Antibody mutations against an HRDC domain-containing protein

A leucine sat among a crowd of glutamates, a greasy spot on a largely acidic surface. That was our site, on an HRDC domain-containing protein from the Chryseobacterium group, and the binder was an antibody Fv. Every structure and binding outcome I'll describe was computed rather than measured.

The target sequence: MKVKVFQIRISEEFLTADQNAINDFLEENDVMNTNSKLIEDEMNYWSVLISYQEKKSKPVSSKAVPISEEELSEEEMIIYNKLKDWRSEKAKESQLPAYIIFHNAHLLSIAKQKPSNLEDLEQINGLGKSKTEKYGTEIIEVLENA

The starting antibody: VH: EVQLVESGGGLVQPGKSLKLSCEASGFNINDKAMHWVRQAPGRGLESVAYISNYGSTTKYADAVKGRFTVSRDNAKNLLFLQMNILKSEDTAMYYCARETRSLQYWGQGTMVTVSS VL: DIQMTQSPSSLPASLGDRVTINCQASQDVSNSLNWYQQKPGKAPKLLIYYKNNLADGVPSRFSGSGSGRDSSFTISSLESEDIGSYYCQQSRTSIVTFGPGTKLEIK

Backbone model:
Amino acid sequence: MKVKVFQIRISEEFLTADQNAINDFLEENDVMNTNSKLIEDEMNYWSVLISYQEKKSKPVSSKAVPISEEELSEEEMIIYNKLKDWRSEKAKESQLPAYIIFHNAHLLSIAKQKPSNLEDLEQINGLGKSKTEKYGTEIIEVLENA
Amino acid sequence: EVQLVESGGGLVQPGKSLKLSCEASGFNINDKAMHWVRQAPGRGLESVAYISNYGSTTKYADAVKGRFTVSRDNAKNLLFLQMNILKSEDTAMYYCARETRSLQYWGQGTMVTVSS
Amino acid sequence: DIQMTQSPSSLPASLGDRVTINCQASQDVSNSLNWYQQKPGKAPKLLIYYKNNLADGVPSRFSGSGSGRDSSFTISSLESEDIGSYYCQQSRTSIVTFGPGTKLEIK
């Protein structure tokens, strides 16, 4: 296990470059843990401590990899299961297959990100404005009751 | 019981800085989005800033972009608003609020007066 | 930002009256529209969330409705404790927007 520290400066001039540097590092390594703290100074920045292990294979893919159930914490898994229960009820009410309501991948992303409003929900990959308008407030209610 | 308590308000000259704090009790803020909302004397409510439950997303009203920074310390149950380059139009009561389905829990507010 | 309008700006009414306050958003906010009461010197209090749901502990004389960009808030029979200012608010976006407020006064 190795550690590395990044600074992500909060300014128009540096933010993109600093984010790119940490993102490249995350693609090249298996990350075990991250810790971050906002440092308030003349220029505010995130200090990010990453615990990692080097990958043996080359970093081949910048492709999005779907979130799996194994990546969820206990709290995230509880939310995911409540979202699946909600989807099952909606599927019965609508007489539709569950995957037409939402794919498992969508529910995993929702459980991970815990969007607070419809704008944030819309930003989840693969969610369209139509599903957000149709189900979004119910999803937020499930998250708030979890 | 759920409580939010703002502090750090006061009288300050234009161009100066002030940092507001909001202390939460009766709940853990780390799983809740938080807001700063202000109200100028005799005026309506105006949103100032938003921070997501993990702090990965922040948003600001146009009037304060580039001058104000919202942050959180989830381990200490604290929310902050750093206000730089203060203007007379920033004079207001500042509230912190917790989003549950909407803004159900509010603090009592802390008054900020920007005057020469 | 989503702009919110609200009418009337001031509303004198008698005890027992049915009171209605209207709100319009500059764009569709889906069901993400809420109503607040504010007493002088106090923080706002949530009354209605997501257009038509009563917040916990709110009397059933309060109700909300709406479709699209239009929403309304109703007090079925006005009581003396209902004096204050009322605000609609959209929560579809991370930066929320409040209406300009309606001051409710009892004659």

Numbering ran sequentially along each chain, without an antibody scheme. I'll call antibody residues heavy-chain or light-chain; the rest belong to the target.

At the start, light-chain R92 lay against that leucine, L118, while light-chain T93 and S94 met E119. Heavy-chain Y50 hydrogen-bonded to D120, and heavy-chain R101 paired with E141.

1. Predicted binding by the variant with light-chain Y50E and R92D trailed far behind that of the starting design. The CDR-L2 tyrosine had rested on T137. The CDR-L3 arginine had covered L118, shared a backbone hydrogen bond with E119, and formed salt bridges with E122 and E133. Afterward, the antibody could not be placed reliably. Repulsion from the acidic surface was a likely cause, though neither mutation was tested alone.

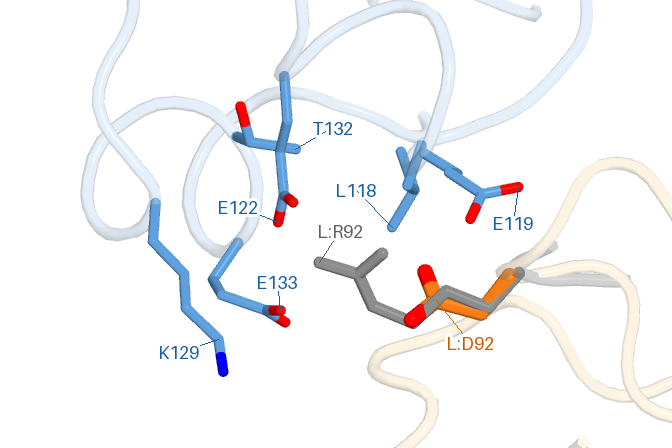
Light-chain R92D is overlaid on the earlier pose near L118, E119, E122 and E133, with the old side chain gray, the new one orange and target residues blue. Dashes in these pictures mark polar contacts in a single prediction; the description keeps to bonds found in a majority of the models.

2. What heavy-chain T100F did to predicted binding was leave it about as it was. Both side chains only grazed E144 from CDR-H3. Heavy-chain Y50 and E99 gained hydrogen bonds to S116, while heavy-chain R101 traded its contacts with E141 and E144 for a hydrogen bond to N145. Gains and losses may have cancelled, and the mutation was set aside.

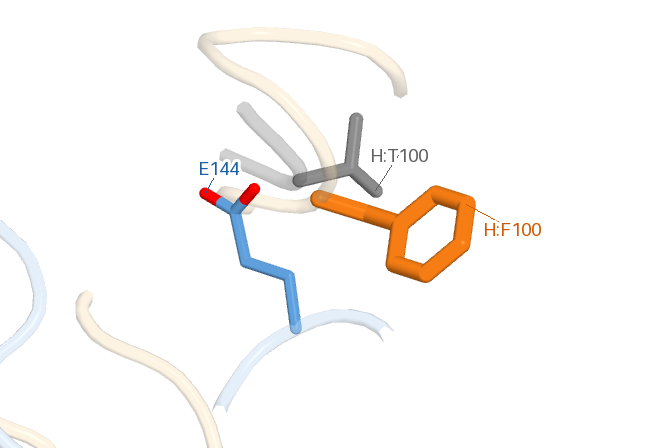
Heavy-chain T100F is shown with target E144.

3. The consequence of heavy-chain Y50R was greatly weakened binding in the prediction. This CDR-H2 tyrosine had hydrogen-bonded to D120, and arginine yielded no dependable pose. You might expect a positive charge to suit an aspartate, but perhaps the ring's shape and reach mattered more.

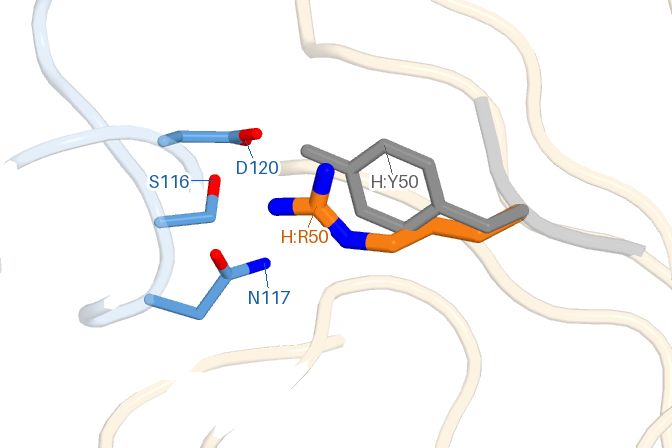
Heavy-chain Y50R is overlaid on the earlier pose beside S116, N117 and D120.

4. With light-chain Y49P in place, modelled binding fell. This framework tyrosine had only brushed E141, so the lost contact explained little, and the new pose was uncertain. Proline restricts the backbone and lacks an amide hydrogen, which may have disturbed the approach to CDR-L2.

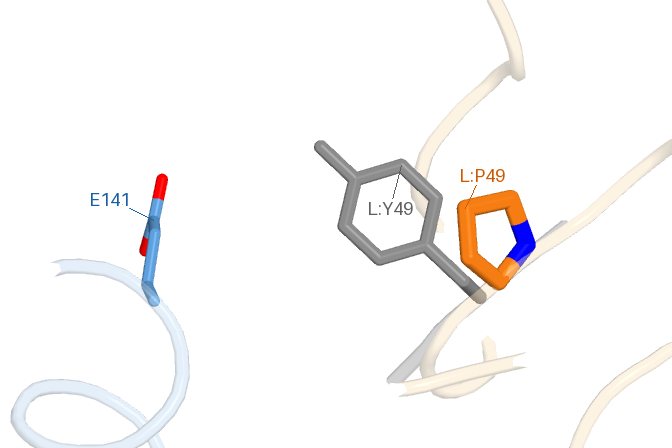
Light-chain Y49P is shown with target E141.

5. Computed binding by the variant with heavy-chain Y54F and light-chain N53K resembled that of the best design so far, still the original. In CDR-H2, the tyrosine had skimmed K112 and K114; phenylalanine settled against K114, whose backbone gained a hydrogen bond from heavy-chain N53. In CDR-L2, lysine replaced an asparagine that had no lasting contact and formed a salt bridge with E141. But heavy-chain R101 lost its own bridge to E141, suggesting an exchange of partners with little net benefit. Neither mutation was kept.

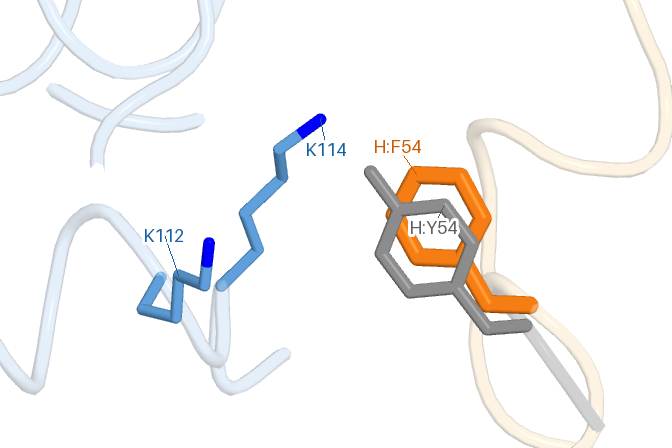
Heavy-chain Y54F is shown with target K112 and K114.

6. What heavy-chain N53K did to expected binding was weaken it sharply. The CDR-H2 asparagine had lightly touched Q113 and K114, and the variant had no trustworthy placement. A longer, positive side chain may have been crowded there, or repelled by K114.

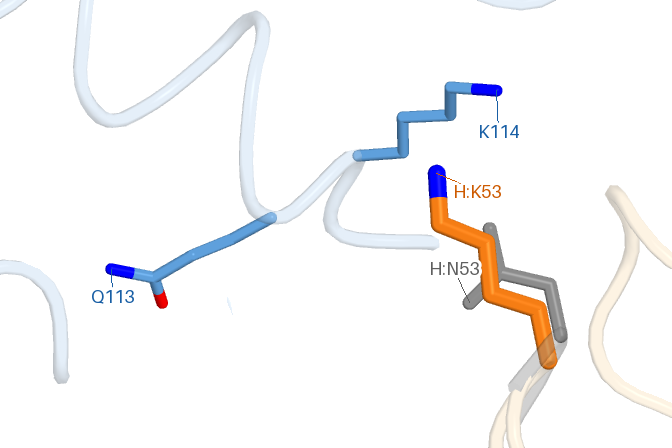
Heavy-chain N53K is overlaid on the earlier pose beside Q113 and K114.

7. Light-chain V96F resulted in much weaker predicted binding. This CDR-L3 valine had no persistent target contact, and the variant's pose was unresolved, so contacts offered no explanation. Possibly the ring was too bulky for a position near where the antibody's chains meet.

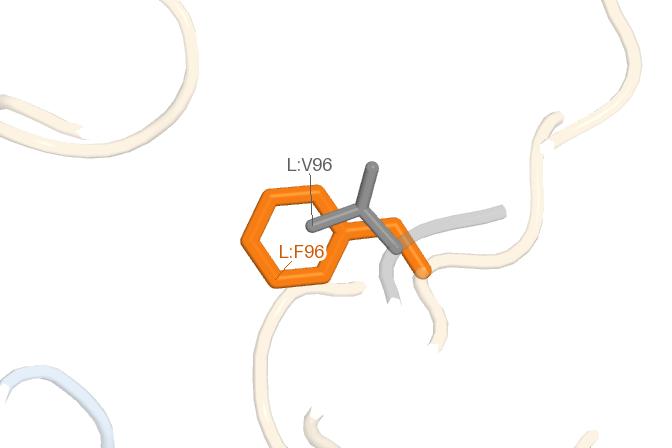
Light-chain V96F is shown with no target residue close enough to draw.

8. With light-chain N31D in place, computed binding dropped. The CDR-L1 asparagine had made only glancing contact with T137, and aspartate left the pose in doubt. Since the two are similar in size, added negative charge near an acidic surface was the likelier problem.

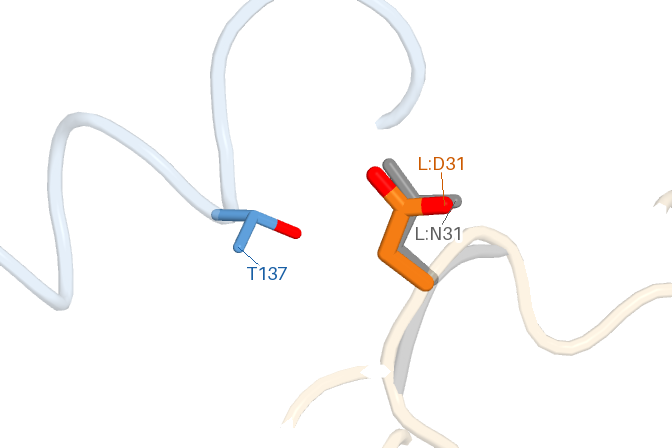
Light-chain N31D is shown with target T137.

9. Modelled binding by the heavy-chain N53D variant fell far short of the best design so far. The light contacts with Q113 and K114 gave way to no convincing pose. Both charges had now fared badly here, so repulsion by K114 could not be the whole story. The position seemed to prefer a compact, neutral amide.

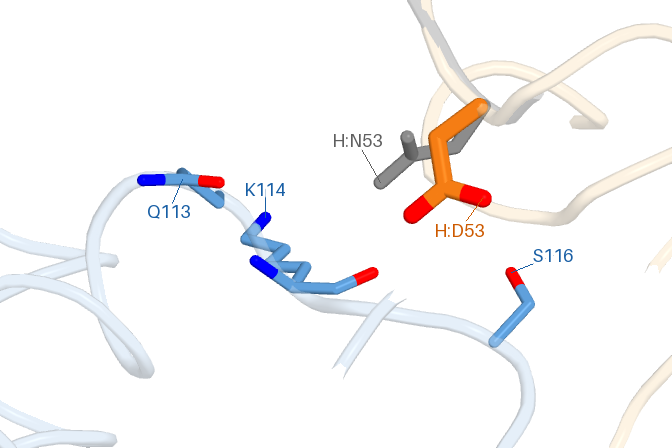
Heavy-chain N53D is overlaid on the earlier pose beside Q113, K114 and S116.

10. What light-chain S30N did to predicted binding was strengthen it. The CDR-L1 serine had scarcely reached L118 and E133. Asparagine lay against the leucine and hydrogen-bonded to both the backbone and side chain of E133. Its extra length apparently closed a gap without adding charge. This became the best design so far.

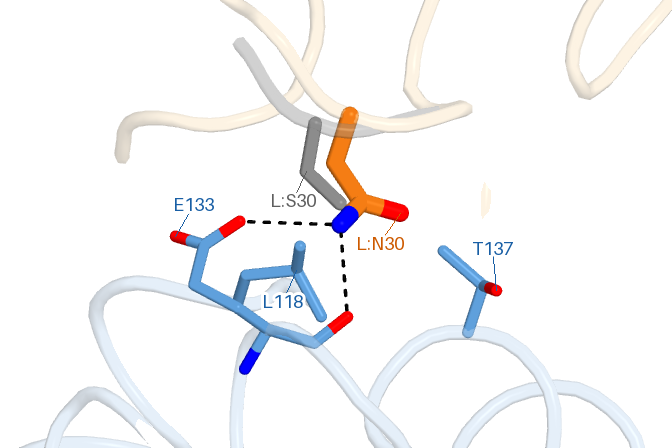
Light-chain S30N is shown with target L118, E133 and T137.

11. The consequence of heavy-chain R101Q, on that new background, was a large loss of predicted binding. The CDR-H3 arginine had pressed against E141 and E144 and formed salt bridges with them; glutamine gave no reliable pose. It can hydrogen-bond but carries no charge, which suggested that these glutamates needed a positive partner. The arginine stayed.

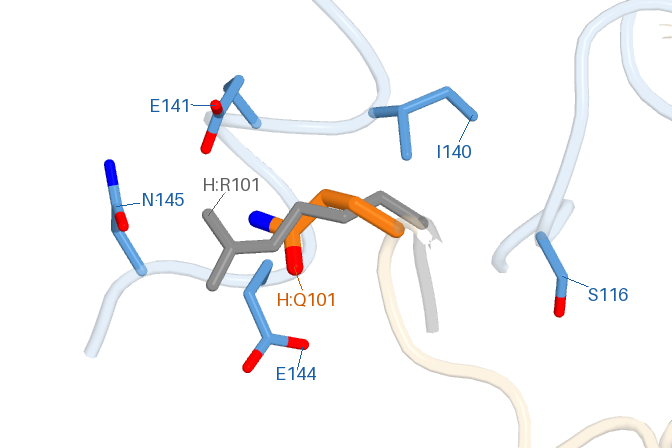
Heavy-chain R101Q is overlaid on the earlier pose near I140, E141, E144 and N145.

12. With heavy-chain E99Q and T100F in place, modelled binding rose. In CDR-H3, the glutamate had rested on S116 and hydrogen-bonded to N117; glutamine bonded instead to E144 and the S116 backbone. The threonine had touched and hydrogen-bonded to E144; phenylalanine lay across E144 and N145. Heavy-chain Y50 and Y54 gained hydrogen bonds to S116 and E75 respectively, and heavy-chain N53 switched from the backbone of Q113 to that of K114. Heavy-chain K59 lost a salt bridge with E119, and heavy-chain R101 its packing against E144. Replacing an acid with a hydrogen-bond donor plausibly helped, and the phenylalanine alone had changed little earlier. But the glutamine was never tested alone, so the credit went to the pair, and both were carried forward.

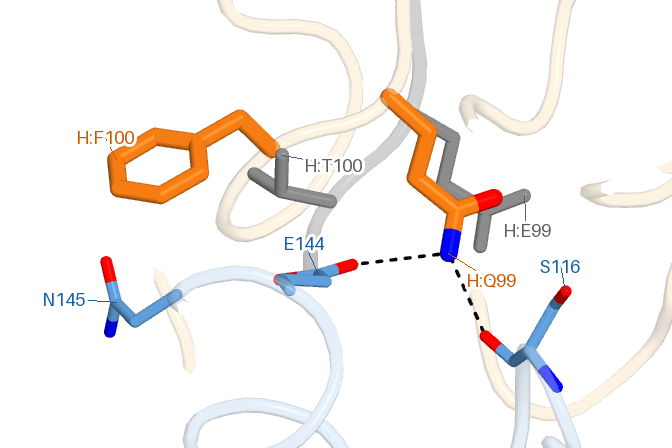
Heavy-chain E99Q and T100F are shown near S116, E144 and N145, with the old binder overlaid on the new pose.

13. Predicted binding by the heavy-chain S52K variant surpassed that of the best design so far. The CDR-H2 serine had just brushed S116, whereas lysine hydrogen-bonded to the backbone of Q113 and K114, probably because it was long enough to reach their carbonyl oxygens. The pose shifted too, with E133 gaining a hydrogen bond from light-chain N30 and a salt bridge from light-chain R92, so some benefit may have arisen there. The mutation was kept.

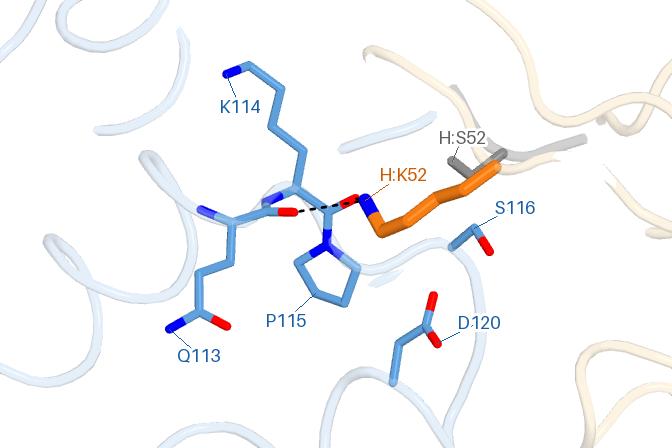
Heavy-chain S52K is shown with target Q113, K114, P115, S116 and D120.

14. What light-chain R92Y did to computed binding was leave it roughly level. Tyrosine preserved the packing on L118 and the backbone bond with E119. In place of salt bridges to E122 and E133, it lay against E119 and E122 and hydrogen-bonded to E122. Light-chain N30 lost a hydrogen bond to E133, and light-chain S94 one to E119. Broader packing may have offset those losses, but the mutation was not adopted.

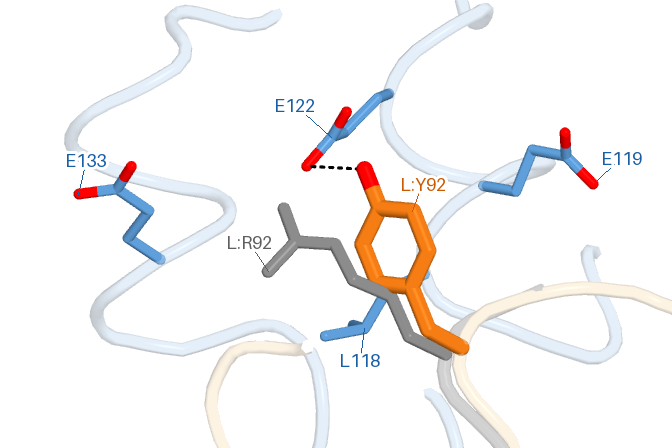
Light-chain R92Y is shown with target L118, E119, E122 and E133.

So the best design overall was variant 13, carrying light-chain S30N and heavy-chain S52K, E99Q and T100F. It was predicted to bind far better than the start, with a confidently modelled interface.

The final antibody: VH: EVQLVESGGGLVQPGKSLKLSCEASGFNINDKAMHWVRQAPGRGLESVAYIKNYGSTTKYADAVKGRFTVSRDNAKNLLFLQMNILKSEDTAMYYCARQFRSLQYWGQGTMVTVSS VL: DIQMTQSPSSLPASLGDRVTINCQASQDVNNSLNWYQQKPGKAPKLLIYYKNNLADGVPSRFSGSGSGRDSSFTISSLESEDIGSYYCQQSRTSIVTFGPGTKLEIK

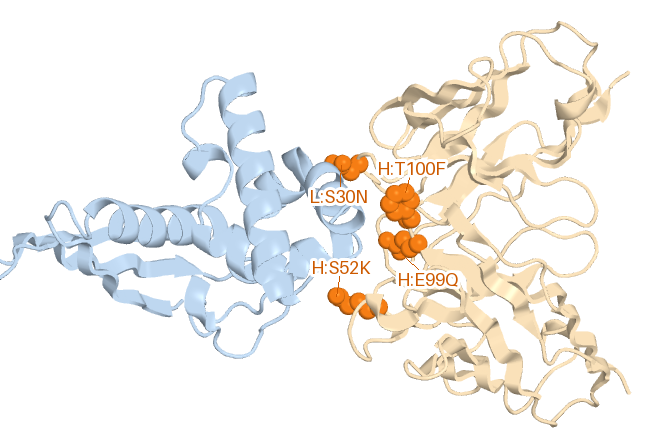
The whole final complex is shown with the target pale blue, the binder pale orange and side chains that differ from the start as orange spheres.

What, then, did this target want? At E141 and E144, the predictions favored a positive charge from heavy-chain R101, alongside the amide and aromatic pair of heavy-chain Q99 and F100. Along the loop around K114 and S116, they favored hydrogen-bond donors: tyrosine at heavy-chain 50, a long lysine at heavy-chain 52 and a neutral asparagine at heavy-chain 53. Around L118, they favored asparagine at light-chain 30, reaching E133, and a large side chain at light-chain 92 able to pack and bond to E122, with arginine and tyrosine about equal.

The predictions argued against adding acids to the light-chain loops, putting either charge at heavy-chain 53, or neutralizing heavy-chain R101. They also disfavored proline at light-chain 49 and a bulky ring at light-chain 96, despite little target contact at either. And even on this acidic surface, positive charge was favored only in particular places: arginine at heavy-chain 50 cost predicted binding dearly.